Biochemist: The target is bacteriohemerythrin: MPVKFLWDLRYSVGDEVIDSQHRRLFDLGNEMQNIQLPEVARTIMNLYRHTREHFDTEEQHMKVIGYHELDQHRELHNGLISGLNSLIEKPVDSVAGLERLKKFVYDWIIDHILNHDKKYFEFSQEKIKRNVTISKEISQ

The starting nanobody, numbered sequentially along its chain, is: DVQLQASGGGSVQAGGSLRLSCVASQNILDLLEVGWYRQVPGSQRERVALIDLANTKYAGSVEGRFTISRDNAKNSIYLQMNNLKPEDSAVYYCRALNSNIYWGQGTQVTVSS

Predicted complex (target, then binder):
């Protein structure tokens, strides 16, 4: 049974660019949930391309802000990218394998956003709030 | 959480063989990647071998000598190490990846000349 990505505010990290890219991931994830074997290669390629762009954007933002868990976060990103690239090289060729892949992609995206991206966002927002407070104290 | 139990390390003479085992607490088919890393004191852990969604991959220094495999029914991954060399001496760690990274406890491999 296909699962469905349903966007709501729980997934928002409060950054317009990142949230837009996460919503695009949901759209690609939903597209993937409805495919059959002949469509796998193209769908995986589209997912790989968007995911790589999104991860690069996110990691650059983390670098600029000085996120202390950037290296660990990048390692998680590299794992998914490497796995998708392997599937481009040796595509899934069974219905059972495709159904496992659909479930894996769903679980990965949901867990990554809720447990890793939101943690980064909380760090980013706390740093922004600290900088604003310091500026107000200095100007007084 | 995925918990990993590694075993099978030991001491052997150069040219010998060892087989490492790692048992996972979660169905390994639900993991993006399972594999083996190794570490010599004072160095970073280096990748030795892995199985991802579609492929097996090896470090160049072990290709042709080491074989990674899995037994899905036992939730286990294995590293068969043949023609061992002194430079293969290290602590070996199994690693699993889904949306998180999990490490097993290390098992020491010592290869004497």
């Amino acid at each position: 049974m296909p699962v469905k990505f349903l966007w709501d505010l729980r997934y928002s990290v409060g950054d317009e660019v990142i949230d837009s890219q996460h919503r695009r991931l949901f759209d690609l994830g939903n597209e993937m949930q409805n495919i059959q074997l002949p469509e796998v290669a193209r769908t995986i390629m589209n997912l790989y391309r968007h995911t790589r762009e999104h991860f690069d954007t996110e990691e650059q933002h983390m670098k600029v802000i000085g996120y202390h868990e950037l290296d660990q976060h990048r390692e998680l990103h590299n794992g998914l990218i490497s796995g998708l690239n392997s599937l481009i090289e040796k595509p899934v060729d069974s219905v059972a394998g495709l159904e496992r892949l659909k479930k894996f992609v769903y679980d990965w995206i949901i867990d990554h956003i809720l447990n890793h991206d939101k943690k980064y966002f909380e760090f980013s927002q706390e740093k922004i709030k600290r900088n604003v407070t310091i500026s107000k104290e200095i100007s007084q | 959480d995925v918990q990993l139990q590694a075993s099978g390390g030991g001491s052997v003479q150069a040219g010998g063989s060892l087989r490492l085992s790692c048992v996972a607490s979660q169905n390994i088919l639900d993991l993006l990647e399972v594999g083996w890393y190794r570490q010599v004191p004072g160095s970073q852990r280096e990748r030795v071998a892995l199985i991802d969604l579609a492929n097996t991959k090896y470090a160049g220094s072990v290709e042709g000598r080491f074989t990674i495999s899995r037994d899905n029914a036992k939730n286990s991954i294995y590293l068969q190490m043949n023609n061992l060399k002194p430079e293969d001496s290290a602590v070996y760690y199994c690693r699993a990846l889904n949306s998180n990274i999990y490490w097993g406890q290390g098992t020491q491999v010592t290869v004497s000349s």

Every structure and binding verdict here comes from computation, not from experiment.

In the first trial, what does I101->F do in the binder's CDR3?

Structural biologist: Predicted binding is essentially unchanged. Phenylalanine rests against target E75 and L76 as isoleucine does, while binder L97 loses target G79. The ring reaches no new partner, and the starting design remains the template, the base for further substitutions.

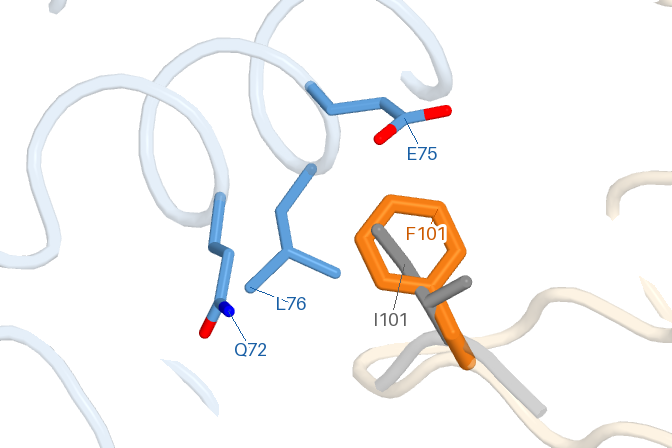
I101->F beside target E75 and L76, with the old side chain gray, the new one orange and target residues blue. Here and below, any dashes link polar atoms that lie close in one sampled model; the text goes by what most predictions agree on, which may be fewer bonds.

Biochemist: What about S99->R + N100->M, also in CDR3?

Structural biologist: The pair is predicted to impair binding. Arginine forms a salt bridge with target D111 but gives up serine's contacts with target W108 and H116. Methionine cannot replace asparagine's hydrogen bonds to D111 and H116, and CDR2 loses some packing too.

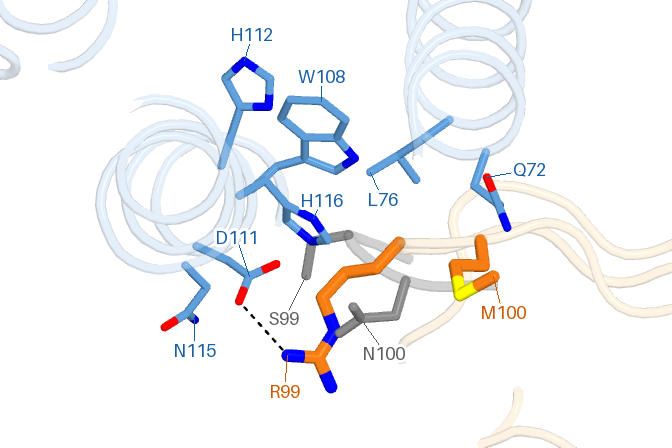
S99->R + N100->M near target W108, D111 and H116.

Biochemist: And N27->Y in CDR1 + S99->G?

Structural biologist: This variant is predicted to bind far more weakly, with no reliable placement on the target. Binder N27 only grazes target R100 in the template, so removing serine's hydroxyl beside target D111 is the likelier cause, though neither substitution is isolated.

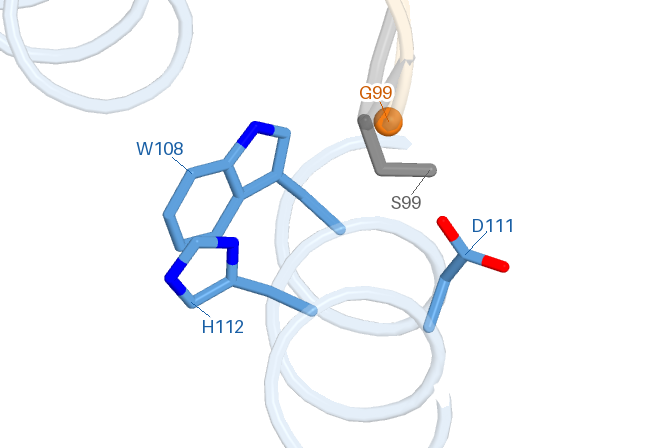
S99->G near target W108 and D111.

Biochemist: How does N98->E fare in CDR3?

Structural biologist: It is predicted to impair binding. The backbone hydrogen bond to target W108 disappears, as does binder S99's packing against that tryptophan. Glutamate may shift the loop, disturbing even main-chain contacts.

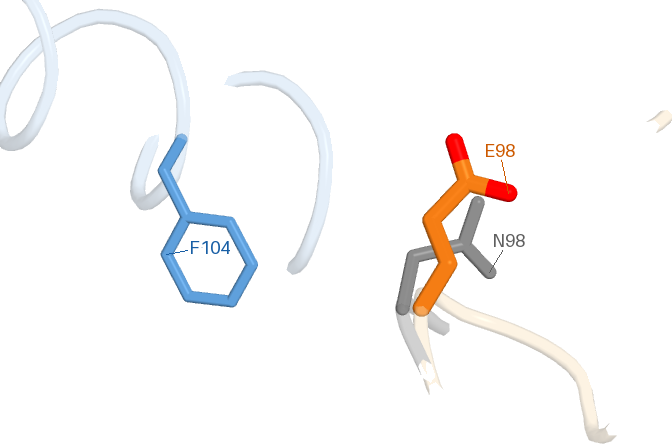
N98->E near target F104.

Biochemist: What follows from L31->H in CDR1 + S99->N?

Structural biologist: The design is predicted to bind more weakly. Histidine loses leucine's faint touch on target F104. Asparagine still hydrogen-bonds to target D111 but lets go of W108 and H116, while binder L29 and N55 also lose contacts.

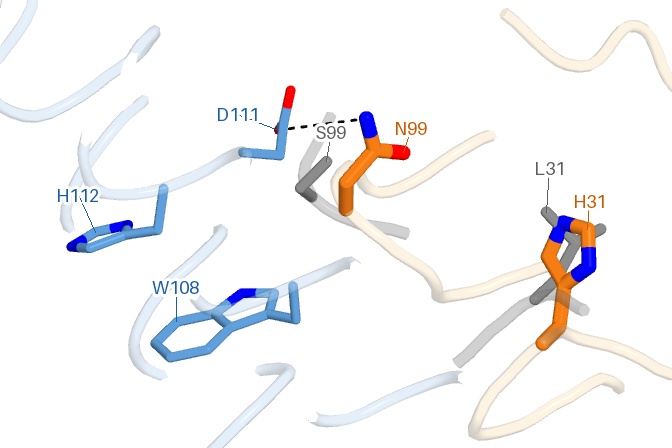
L31->H + S99->N, with target W108 and D111.

Biochemist: And L29->P in CDR1 + N100->Y?

Structural biologist: Together they are predicted to impair binding. Proline only brushes target R100, where leucine sits snugly. Tyrosine leans on target H116, but asparagine's hydrogen bonds to D111 and H116 are gone, and a new bond from binder N55 to the target S86 backbone apparently cannot compensate.

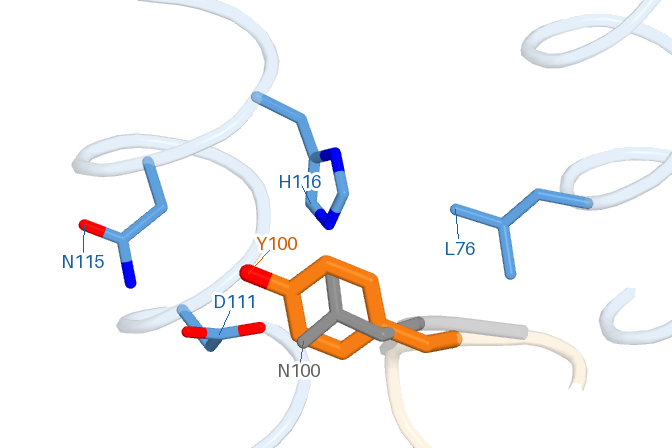
N100->Y near target D111 and H116.

Biochemist: How about L29->F + S99->T?

Structural biologist: This pair is predicted to bind more weakly. Phenylalanine still meets target R100 and threonine keeps the hydrogen bond to target D111, but binder positions 98 and 99 both lose target W108. Binder R70 also approaches target R100, bringing positive charges together.

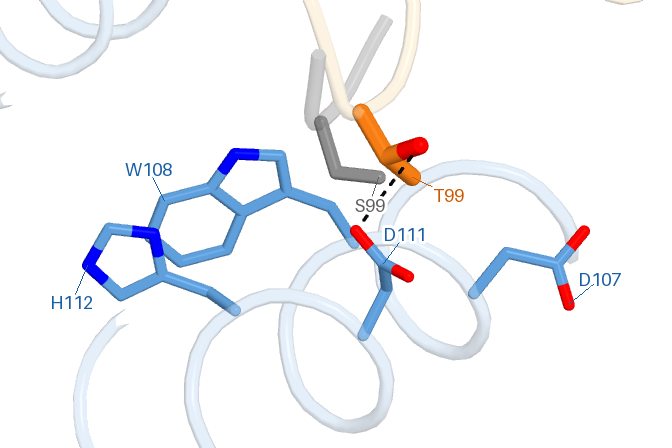
S99->T near target W108 and D111.

Biochemist: What does L29->V do alone?

Structural biologist: It leaves predicted binding about the same, so the template stays. The shorter valine hardly reaches target R100, suggesting that this packing contributes little.

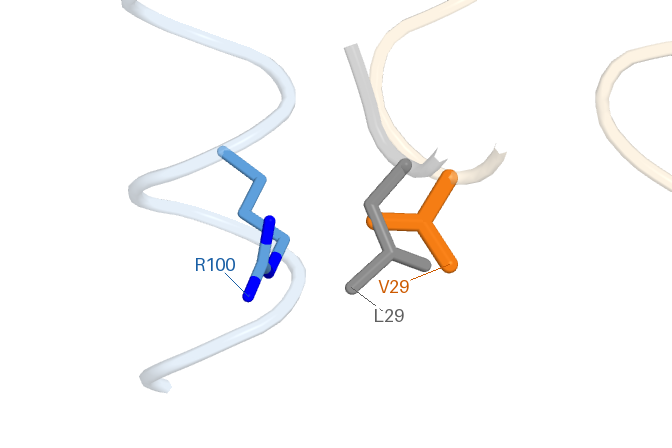
L29->V beside target R100.

Biochemist: What happens with R95->E + N100->H in CDR3?

Structural biologist: They are predicted to impair binding severely, and the complex has no dependable arrangement. Arginine's salt bridge with target E75 would give way to acid facing acid, and histidine may not reproduce asparagine's bonds to target D111 and H116. Either could contribute.

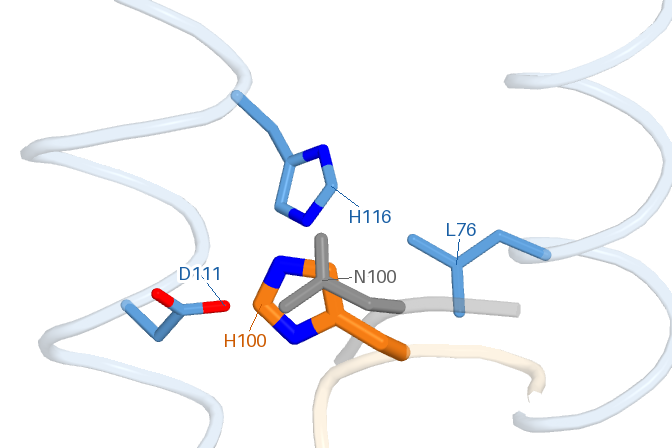
N100->H near target L76, D111 and H116.

Biochemist: And D52->E in CDR2 + L97->M in CDR3?

Structural biologist: This design is predicted to bind more tightly and becomes the template. Glutamate keeps aspartate's hydrogen bond to target S86, adds one to S82, and lies against S82 and G83. Methionine covers target G79 as leucine does, while binder A54 and N55 lose some packing. Glutamate's longer reach is a plausible explanation, but the substitutions are not separated.

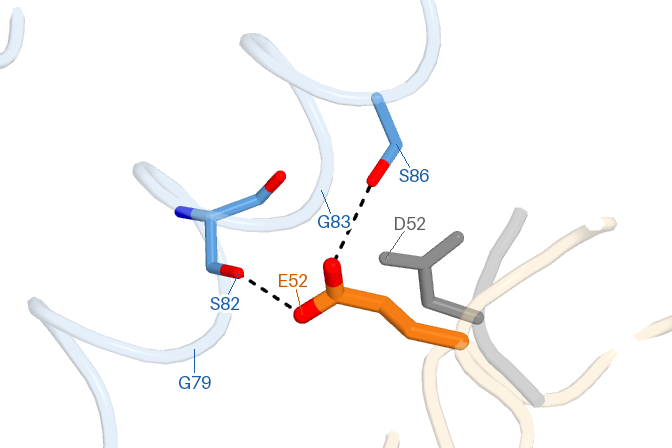
D52->E near target S82, G83 and S86.

Biochemist: What about L29->Y + N100->G?

Structural biologist: The variant is predicted to bind much more weakly. Tyrosine preserves the contact with target R100, but glycine has no side chain to bond with target D111 and H116, probably the main cost. Binder A54 also slips off target K90.

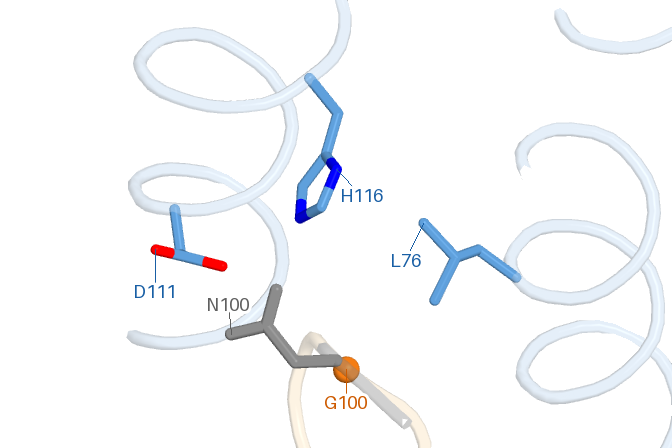
N100->G near target L76, D111 and H116.

Biochemist: And E33->Q in CDR1 + A54->G in CDR2?

Structural biologist: They are predicted to improve binding, and both enter the template. Glutamine lightly touches target G79 and S82, where glutamate has no lasting contact, while glycine gives up alanine's packing against target K90. These contacts do not explain the gain; removing a charge or freeing the backbone might help.

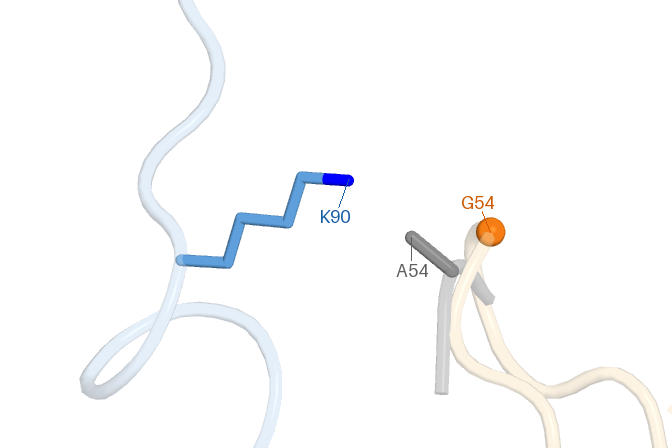
A54->G beside target K90.

Biochemist: What does N98->V + S99->I do?

Structural biologist: It is predicted to impair binding greatly, leaving the binder's position uncertain. Branched hydrophobic side chains replace polar ones in the stretch that hydrogen-bonds to target W108, D111 and H116. Isoleucine cannot supply serine's hydroxyl, and both may distort the loop.

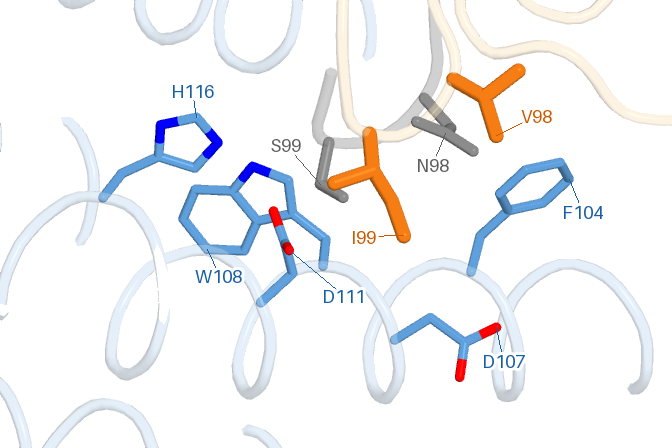
N98->V + S99->I near target F104, W108, D111 and H116.

Biochemist: And N55->P in CDR2 + S99->E?

Structural biologist: This one is predicted to bind far more weakly, and no trustworthy complex emerges. Binder N55 only skims target S86 and K90 in the template, but proline could constrain its loop. Glutamate would put a negative charge where serine bonds to the acidic target D111.

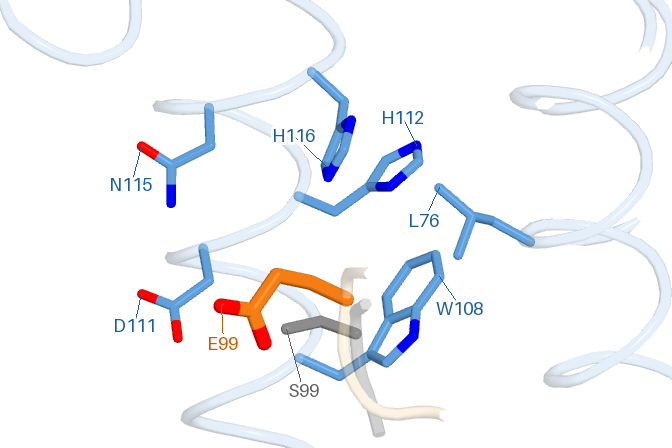
S99->E near target W108, D111 and H116.

Biochemist: How does N55->V fare?

Structural biologist: It is predicted to improve binding and joins the template. Valine nestles against target S86, E89 and K90, replacing asparagine's glancing contacts. Binder E52 gains packing with S86, and binder G54 gains a backbone hydrogen bond to K90. A compact nonpolar group seems to suit the carbon-rich portions of these polar residues.

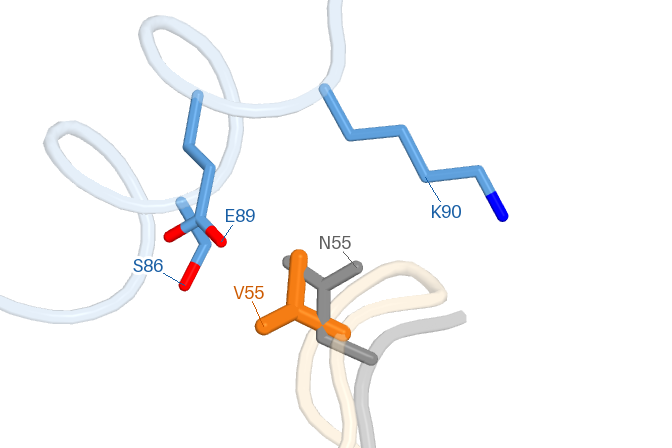
N55->V beside target S86, E89 and K90.

Biochemist: What about L53->T in CDR2 + S99->T?

Structural biologist: The combination is predicted to bind more weakly. The shorter T53 keeps target L87 but loses G83, and binder G54's bond to target K90 goes, although binder L32 and M97 find new contacts. T99 retains serine's contacts with target W108 and D111, so the cost may lie in CDR2.

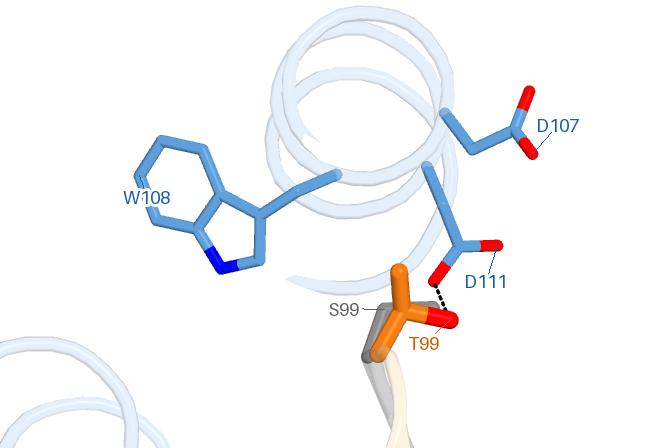
S99->T near target D107, W108 and D111.

Biochemist: And V55->I + R95->V?

Structural biologist: They are predicted to impair binding sharply. Isoleucine keeps only target S86, losing E89 and K90, and binder G54's backbone bond vanishes. Valine at 95 abolishes the salt bridge with target E75. With two regions disturbed, neither substitution takes the blame alone.

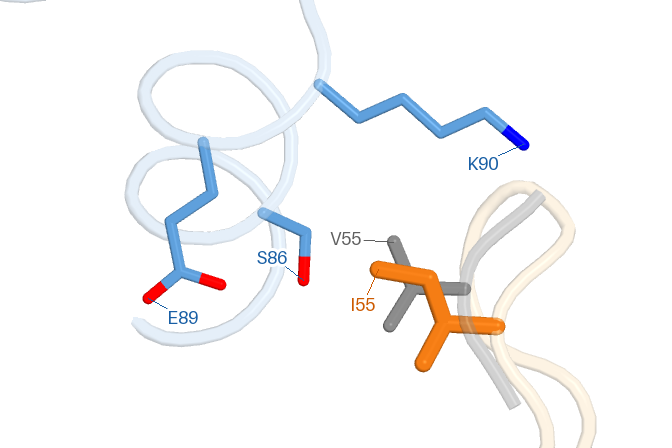
V55->I beside target S86, E89 and K90.

Biochemist: What does S99->P do?

Structural biologist: It is predicted to bind much more weakly. Proline still sits against target W108 and D111 but loses the hydrogen bond to D111. Having neither a hydroxyl nor a backbone NH, it cannot donate one, and its ring may also strain the loop.

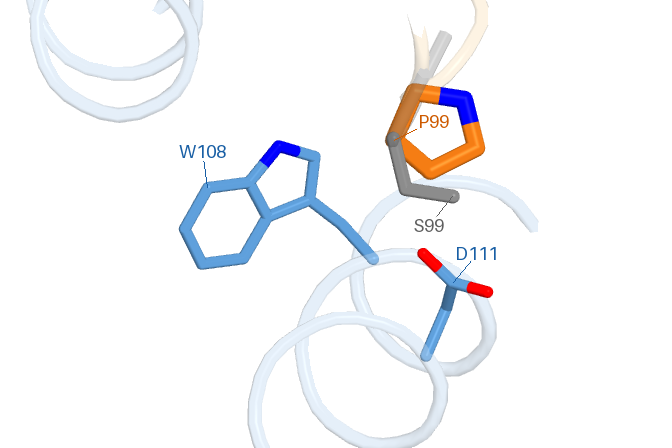
S99->P beside target W108 and D111.

Biochemist: Which design is best overall?

Structural biologist: The template carrying E33->Q + D52->E + A54->G + N55->V + L97->M. It is predicted to bind far more tightly than the start, with a confidently modelled interface.

Its sequence is: DVQLQASGGGSVQAGGSLRLSCVASQNILDLLQVGWYRQVPGSQRERVALIELGVTKYAGSVEGRFTISRDNAKNSIYLQMNNLKPEDSAVYYCRAMNSNIYWGQGTQVTVSS

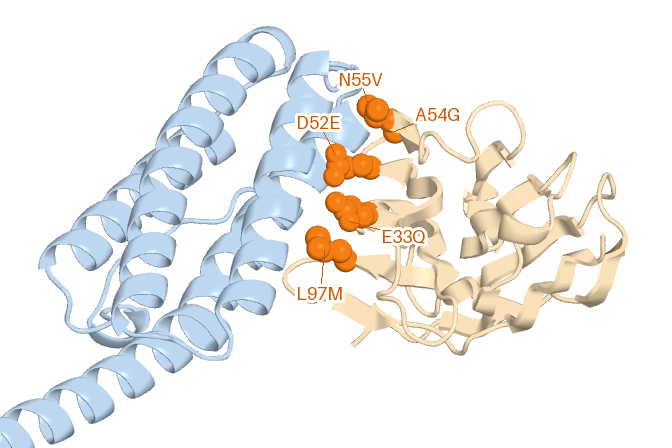
The final complex, with the target pale blue, the binder pale orange and side chains differing from the start as orange spheres.

Biochemist: So what does this target want from a binder?

Structural biologist: The predictions favor a mostly helical site held by polar anchors and close packing. In CDR3, they favor positive R95 opposite target E75, small hydrogen-bonding S99 against target W108 and D111, and the amide of N100 bonding to target D111 and H116. Every variant altering these positions is predicted to bind more weakly, though most carry a second substitution.

In CDR2, they favor binder E52 reaching target S82 and S86, K57 bonding to S82, and compact V55 against target S86, E89 and K90, with G54's backbone bonding to K90. Hydrophobic binder L32, L53, M97 and I101 cover the surface around target L76, G79, G83, L87 and F104, where the glycines leave room for close approach. Binder positions 29 and 101 tolerate valine and phenylalanine respectively, without predicted gain.

The predictions argue against proline at binder 99, glutamate at 98 and, less directly, giving up the charge at 95 or the hydrogen bonds at 100.